The target is ferredoxin, a small iron–sulfur protein that carries electrons. The binder, an antibody Fv, sits on a cysteine-rich loop and nearby helical stretches, where nonpolar side chains lie among acidic ones.

Target sequence: MAIMITDECINCGACEPECPNNAIYEGGAEWRLSDGTSLHGPQTTPMGNSYDADEANPPKSMDIYFIVTDKCTECQGFHDEPQCAAVCPVDCCVDDPDHRETQEQLLAKKAFLHL

Starting Fv: VH: DVQLQESGPSLVKPSQTLSLTCSVTGDSITSQPWSWIRKFPGNRLEYMGYVKRKGEAEYNPSLKSRISITRDTSKNQYYLDLNSVTTEDTATYYCANAALQYWGQGTLVTVSA VL: DIVLTQSPATLSVTPGNSVSLSCRASQSIRRVLHWYQQKSHESPRLLIKAASRLESGIPSRFSGSGSGTDFTLSINSVETEDFGMYFCQQTIELPFTFGGGTKLEIK

Binder residues are marked HC (heavy chain) or LC (light chain), and unmarked residues belong to the target. Numbering is sequential along each chain. All structures and binding outcomes here are computed, not measured in the lab.

In the starting model, HC P33, HC Y50, HC A98 and LC F96 surround target I10, while basic binder residues pair with E8, E16, E18 and E26. Each step is compared with the parent sequence, the best design up to that point.

With HC A99→F + LC V32→L, the binder is predicted to grip the target far worse. The small original residues rest against N11 and A14, respectively, and the variant cannot be placed reliably. Crowding is plausible, but either change could be responsible.

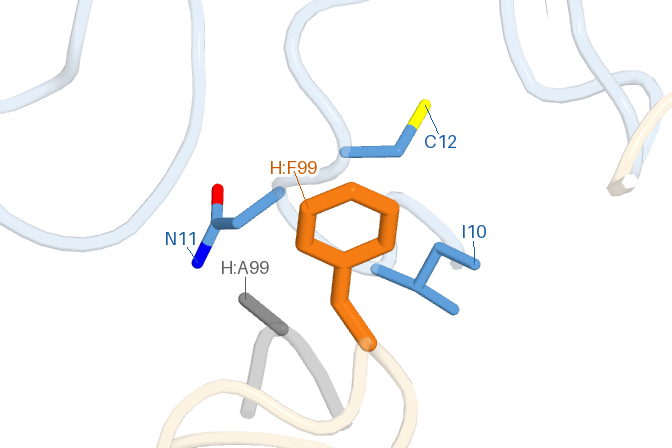
HC A99→F near I10, N11 and C12, with the old side chain gray, the new one orange and target residues blue. Here and below, any dashes link polar atoms that lie close in one sampled model; a bond that most other predictions lack is treated as absent in the text.

LC L94→Q is computed to be favorable and is carried forward. The CDR-L3 leucine has no steady contact, while glutamine grazes P89 and V90. So light a touch explains little, though a polar residue may suit this edge of the interface.

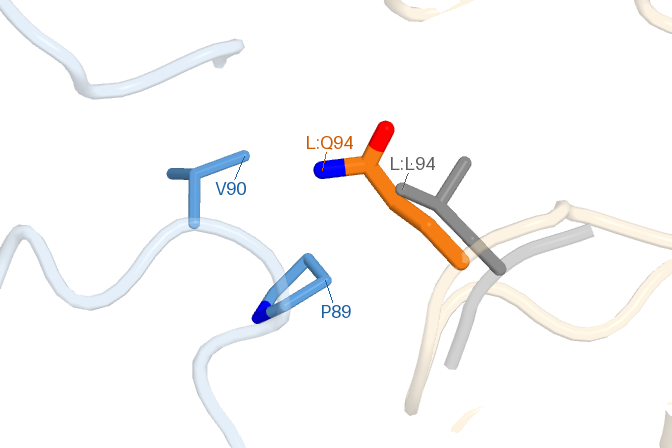
LC L94→Q with target P89 and V90.

Computationally, the binder carrying LC R30→W binds unfavorably compared with the parent sequence. The CDR-L1 arginine hydrogen-bonds to Q83 and leans on V87. Tryptophan spreads over E18, Q83, A86 and V87, but here that coverage apparently does not repay the loss of the hydrogen bond and positive charge.

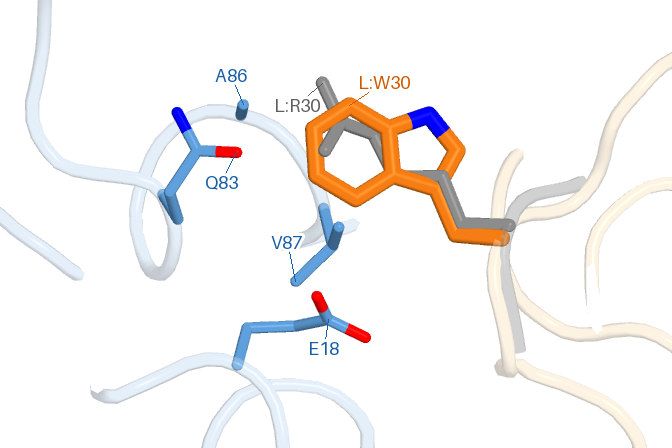
LC R30→W with target E18, Q83, A86 and V87.

Against the target, the LC V32→W + LC H34→Y variant is expected to perform far worse than the parent sequence. In CDR-L1, the valine fits against A14 and V87 and the histidine just reaches C12. No dependable pose emerges afterward, possibly because tryptophan is too large for the valine's space.

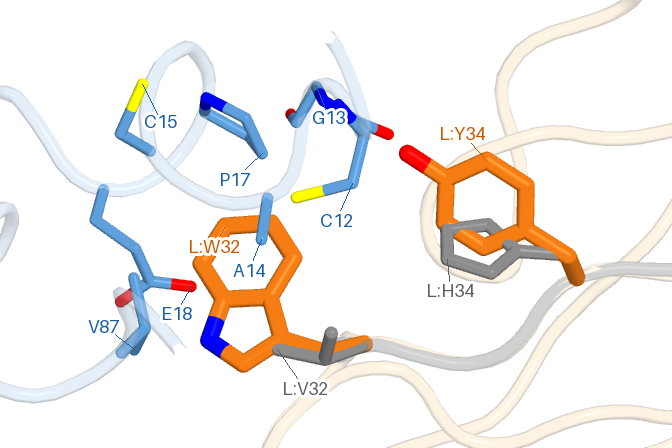
LC V32→W + LC H34→Y laid onto the earlier design's pose, with target C12, G13, A14, C15, P17, E18 and V87.

In the LC R30→Y + LC F96→Y variant, predicted recognition of the target is much poorer. The step replaces both the arginine at Q83 and V87 and the CDR-L3 phenylalanine against I10 and P89. The resulting placement is too uncertain to say which change does the harm.

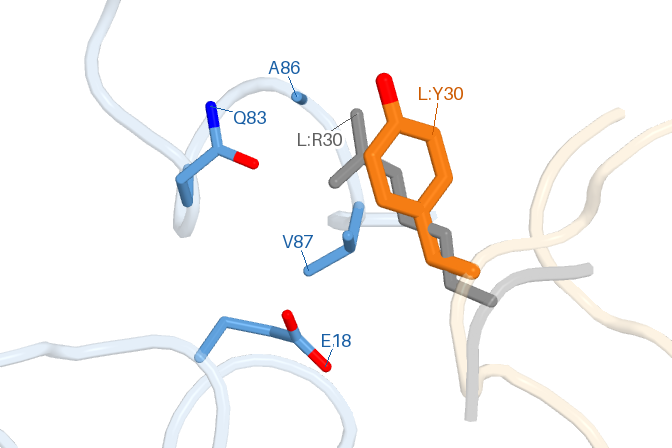
LC R30→Y with target E18, Q83, A86 and V87.

Modelled binding of LC H34→I + LC I92→V is far weaker than that of the parent sequence. The histidine only brushes C12, and the CDR-L3 isoleucine only skims V87, C88 and P89, yet the variant has no reliable pose. These faint contacts do not explain so large a loss.

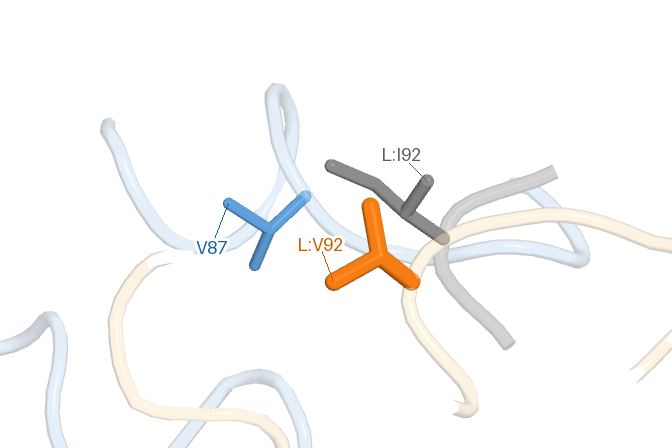
LC I92→V with target V87.

With HC S31→T, the predicted grip is about the same. The added methyl group in CDR-H1 turns a glancing contact with D63 into closer packing, to no evident benefit, and serine stays.

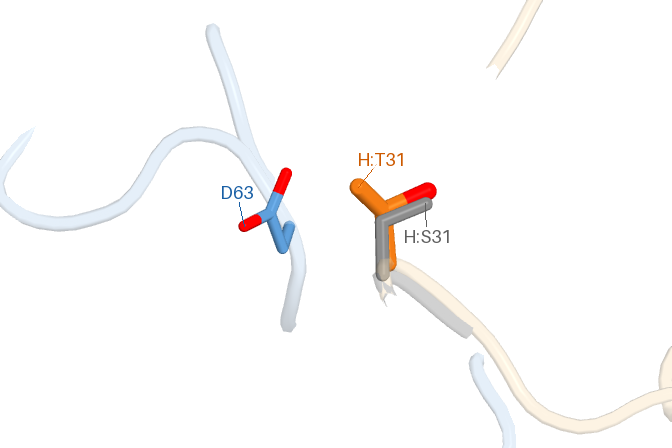
HC S31→T with target D63.

LC R53→K + LC Q94→S has essentially no computed effect and is not kept. In CDR-L2, lysine retains the arginine's salt bridge to E16 but not the one to E26, while serine loses the light touch on P89 and V90. The lost contacts seem dispensable here, unless the changes offset each other.

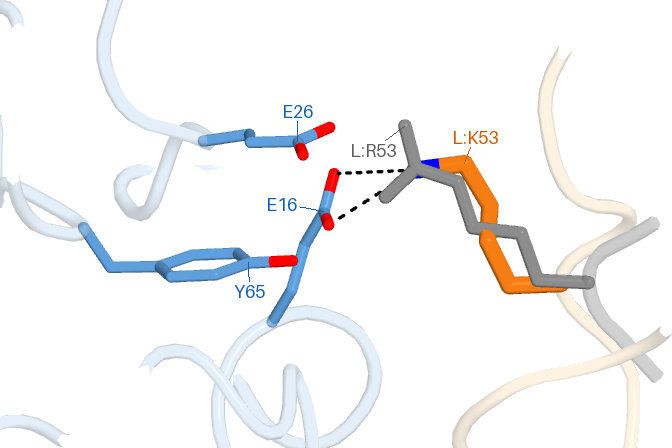
LC R53→K with target E16, E26 and Y65.

Computationally, the binder carrying LC H34→Y + LC I92→F binds favorably and becomes the parent sequence. Marginal contacts turn into firm ones: tyrosine lies against C12 and hydrogen-bonds to its backbone, and phenylalanine presses on V87. LC K49 loses its hydrogen bond to the N11 backbone. The gain cannot be assigned to either change, but the tolerance of tyrosine suggests that LC V32→W caused the earlier failure.

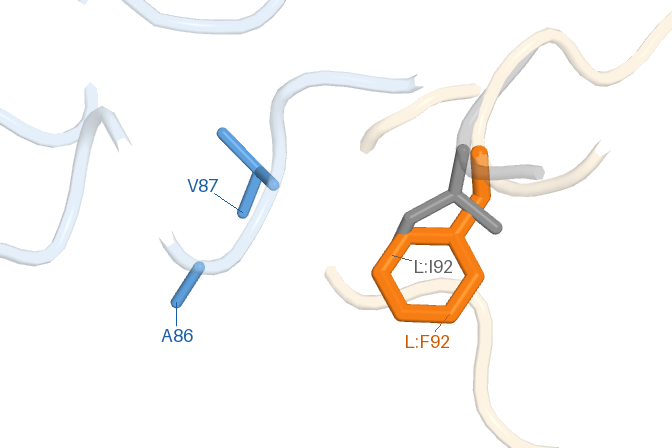
LC I92→F with target A86 and V87.

The LC R31→Y variant is predicted to perform far worse than the parent sequence. This CDR-L1 arginine forms a salt bridge with E18 and a hydrogen bond to the P17 backbone. Tyrosine hydrogen-bonds to E18 and the A14 backbone and lies against P17, E18 and V87, while LC F92 loses its packing on V87. The charge pairing, the neighbor's fit or both probably matter more than the new contacts.

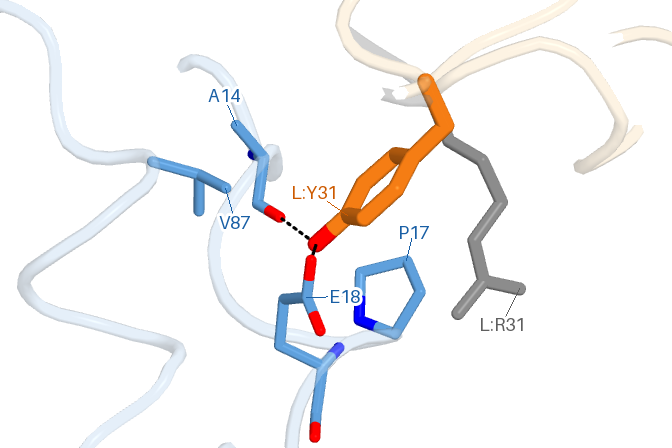
LC R31→Y with target A14, P17, E18 and V87.

With LC R30→W on the current parent sequence, modelled recognition is about equal. Tryptophan exchanges the Q83 hydrogen bond for packing across Q83, A86 and V87. In this background the trade appears even, and arginine stays.

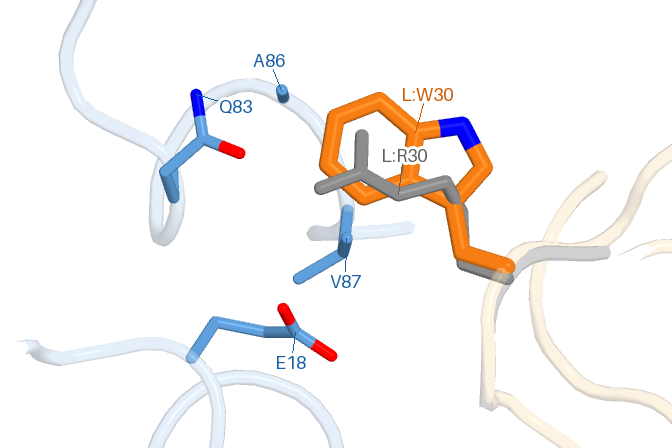
LC R30→W beside target E18, Q83, A86 and V87.

Relative to the parent sequence, LC A50→V gives stronger predicted binding and is kept. The CDR-L2 alanine hardly reaches G13 and P17, whereas valine settles against the P17 ring, plausibly filling a small nonpolar gap. Nearby, LC R31 switches from hydrogen-bonding with P17 to packing against it, and LC V32 and LC Y34 lose their packing on V87 and C12, respectively.

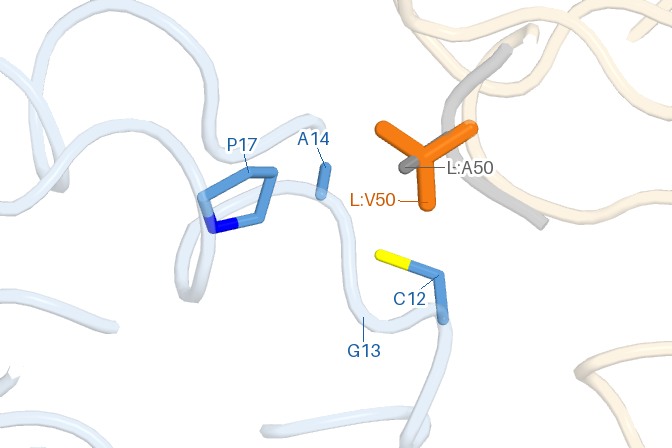
LC A50→V with target C12, G13, A14 and P17.

With HC R53→L, the binder is expected to grip the target worse. The CDR-H2 arginine donates hydrogen bonds to the backbone of D7, C9 and D63. Leucine rests on D7 and I64 but its side chain has no donor, which likely explains the loss. LC R31 also stops packing against P17.

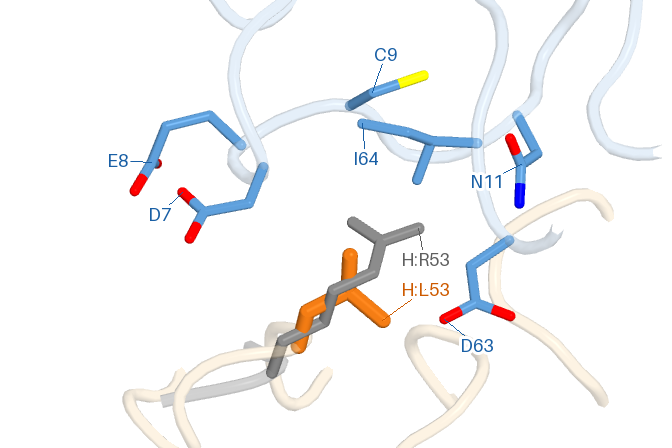
HC R53→L with target D7, E8, C9, N11, D63 and I64.

HC P33→W + LC R53→K is computed to be strongly unfavorable. Beforehand, the CDR-H1 proline sits against I10 and the arginine pairs with E16; afterward, no trustworthy pose is found. Since the lysine was tolerated in an earlier pair, tryptophan's bulk beside I10 is the likelier cause.

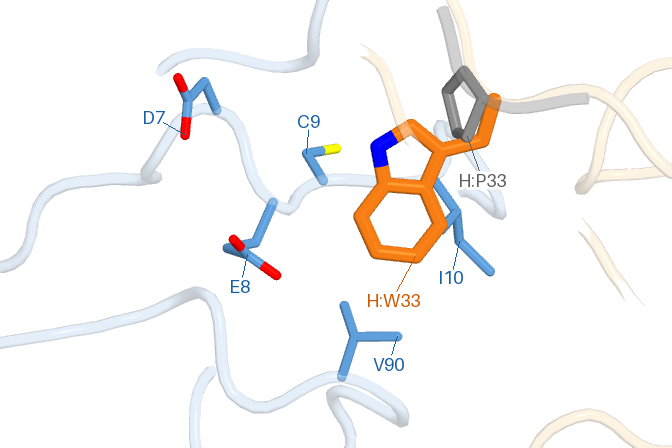
HC P33→W with target D7, E8, C9, I10 and V90.

Computationally, the binder carrying LC F96→Y binds far less favorably than the parent sequence. The ring still meets I10 and P89. Elsewhere, LC Y34 regains packing on C12 and LC R53 its salt bridge to E26, while LC R31 loses packing on P17. These shifts do not explain the size of the drop, which may reflect the cost of burying a hydroxyl in a nonpolar spot.

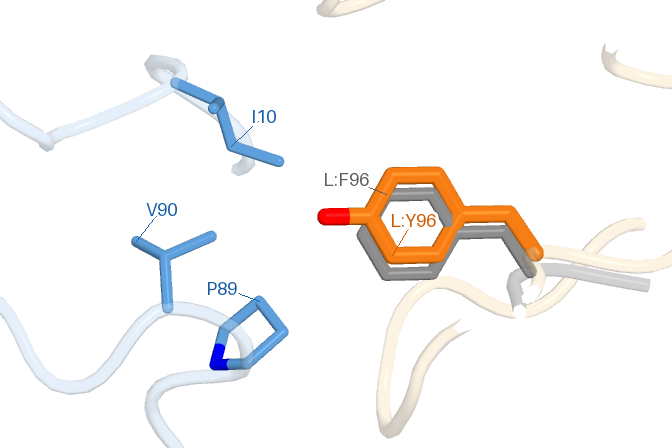
LC F96→Y with target I10, P89 and V90.

Against the target, the LC R30→W + LC T91→F variant is predicted to perform better, and both changes are carried forward. Tryptophan gives up the E18 salt bridge and Q83 hydrogen bond to cover E18, Q83, A86 and V87. In CDR-L3, phenylalanine keeps the threonine's contact with C12 and also reaches I10. HC A99 gains packing on N11, as does LC Y34 on C12.

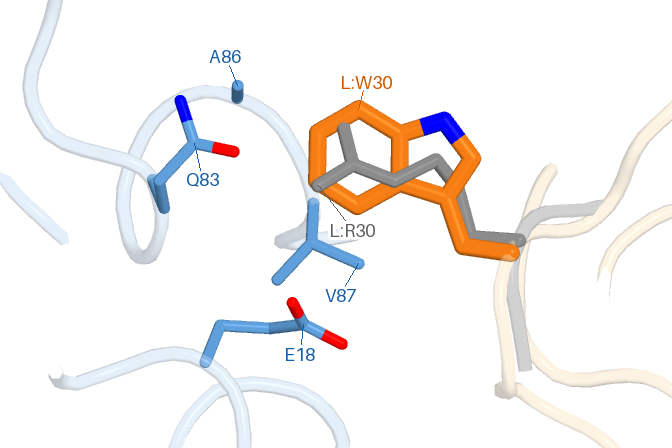
LC R30→W near target E18, Q83, A86 and V87.

In the LC F91→T variant, predicted recognition is poorer than in the parent sequence. Threonine still touches C12 but falls short of I10. Because LC W30 stays in place, this reversal isolates a contribution from phenylalanine, probably through added nonpolar contact with I10.

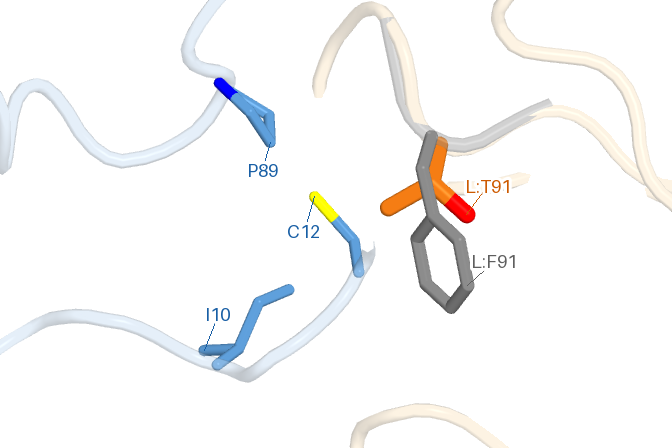
LC F91→T with target I10, C12 and P89.

The best design overall carries LC R30→W + LC H34→Y + LC A50→V + LC T91→F + LC I92→F + LC L94→Q, with HC unchanged. It is predicted to bind far better than the start, and its interface is modelled with confidence.

Final Fv: VH: DVQLQESGPSLVKPSQTLSLTCSVTGDSITSQPWSWIRKFPGNRLEYMGYVKRKGEAEYNPSLKSRISITRDTSKNQYYLDLNSVTTEDTATYYCANAALQYWGQGTLVTVSA VL: DIVLTQSPATLSVTPGNSVSLSCRASQSIWRVLYWYQQKSHESPRLLIKVASRLESGIPSRFSGSGSGTDFTLSINSVETEDFGMYFCQQFFEQPFTFGGGTKLEIK

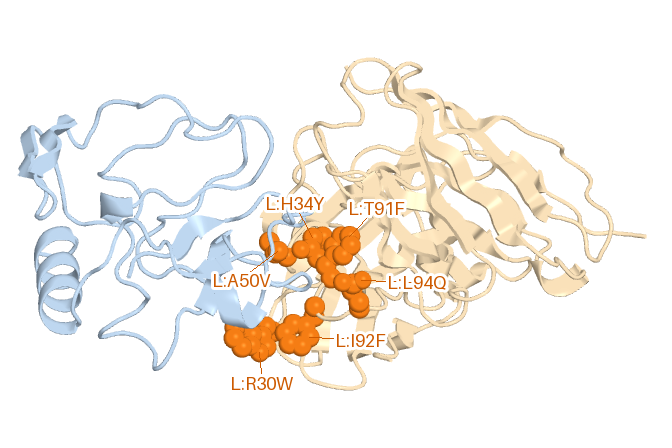
The whole final complex, with the target pale blue, the binder pale orange and side chains that differ from the start as orange spheres.

The predictions favor a close, largely nonpolar enclosure of target I10, formed by HC P33, HC Y50, HC A98, LC F91 and LC F96. They also favor a modestly sized hydrophobic residue, LC V50, against P17, and the aromatic pair LC Y34 and LC F92 against C12 and V87. Around this core, arginine is preferred where HC R53 meets the target backbone and LC R31 meets E18, while HC K52, HC K54 and LC R53 supply further salt bridges to the acidic rim. Glutamine is favored over leucine at LC 94, whereas tryptophan at LC 30 shows no benefit alone.

The predictions argue against adding a hydroxyl to LC F96 and against trading HC R53 or LC R31 for uncharged packing. Extra bulk at HC P33, HC A99 or LC V32 also looks risky, although that evidence comes only from paired changes.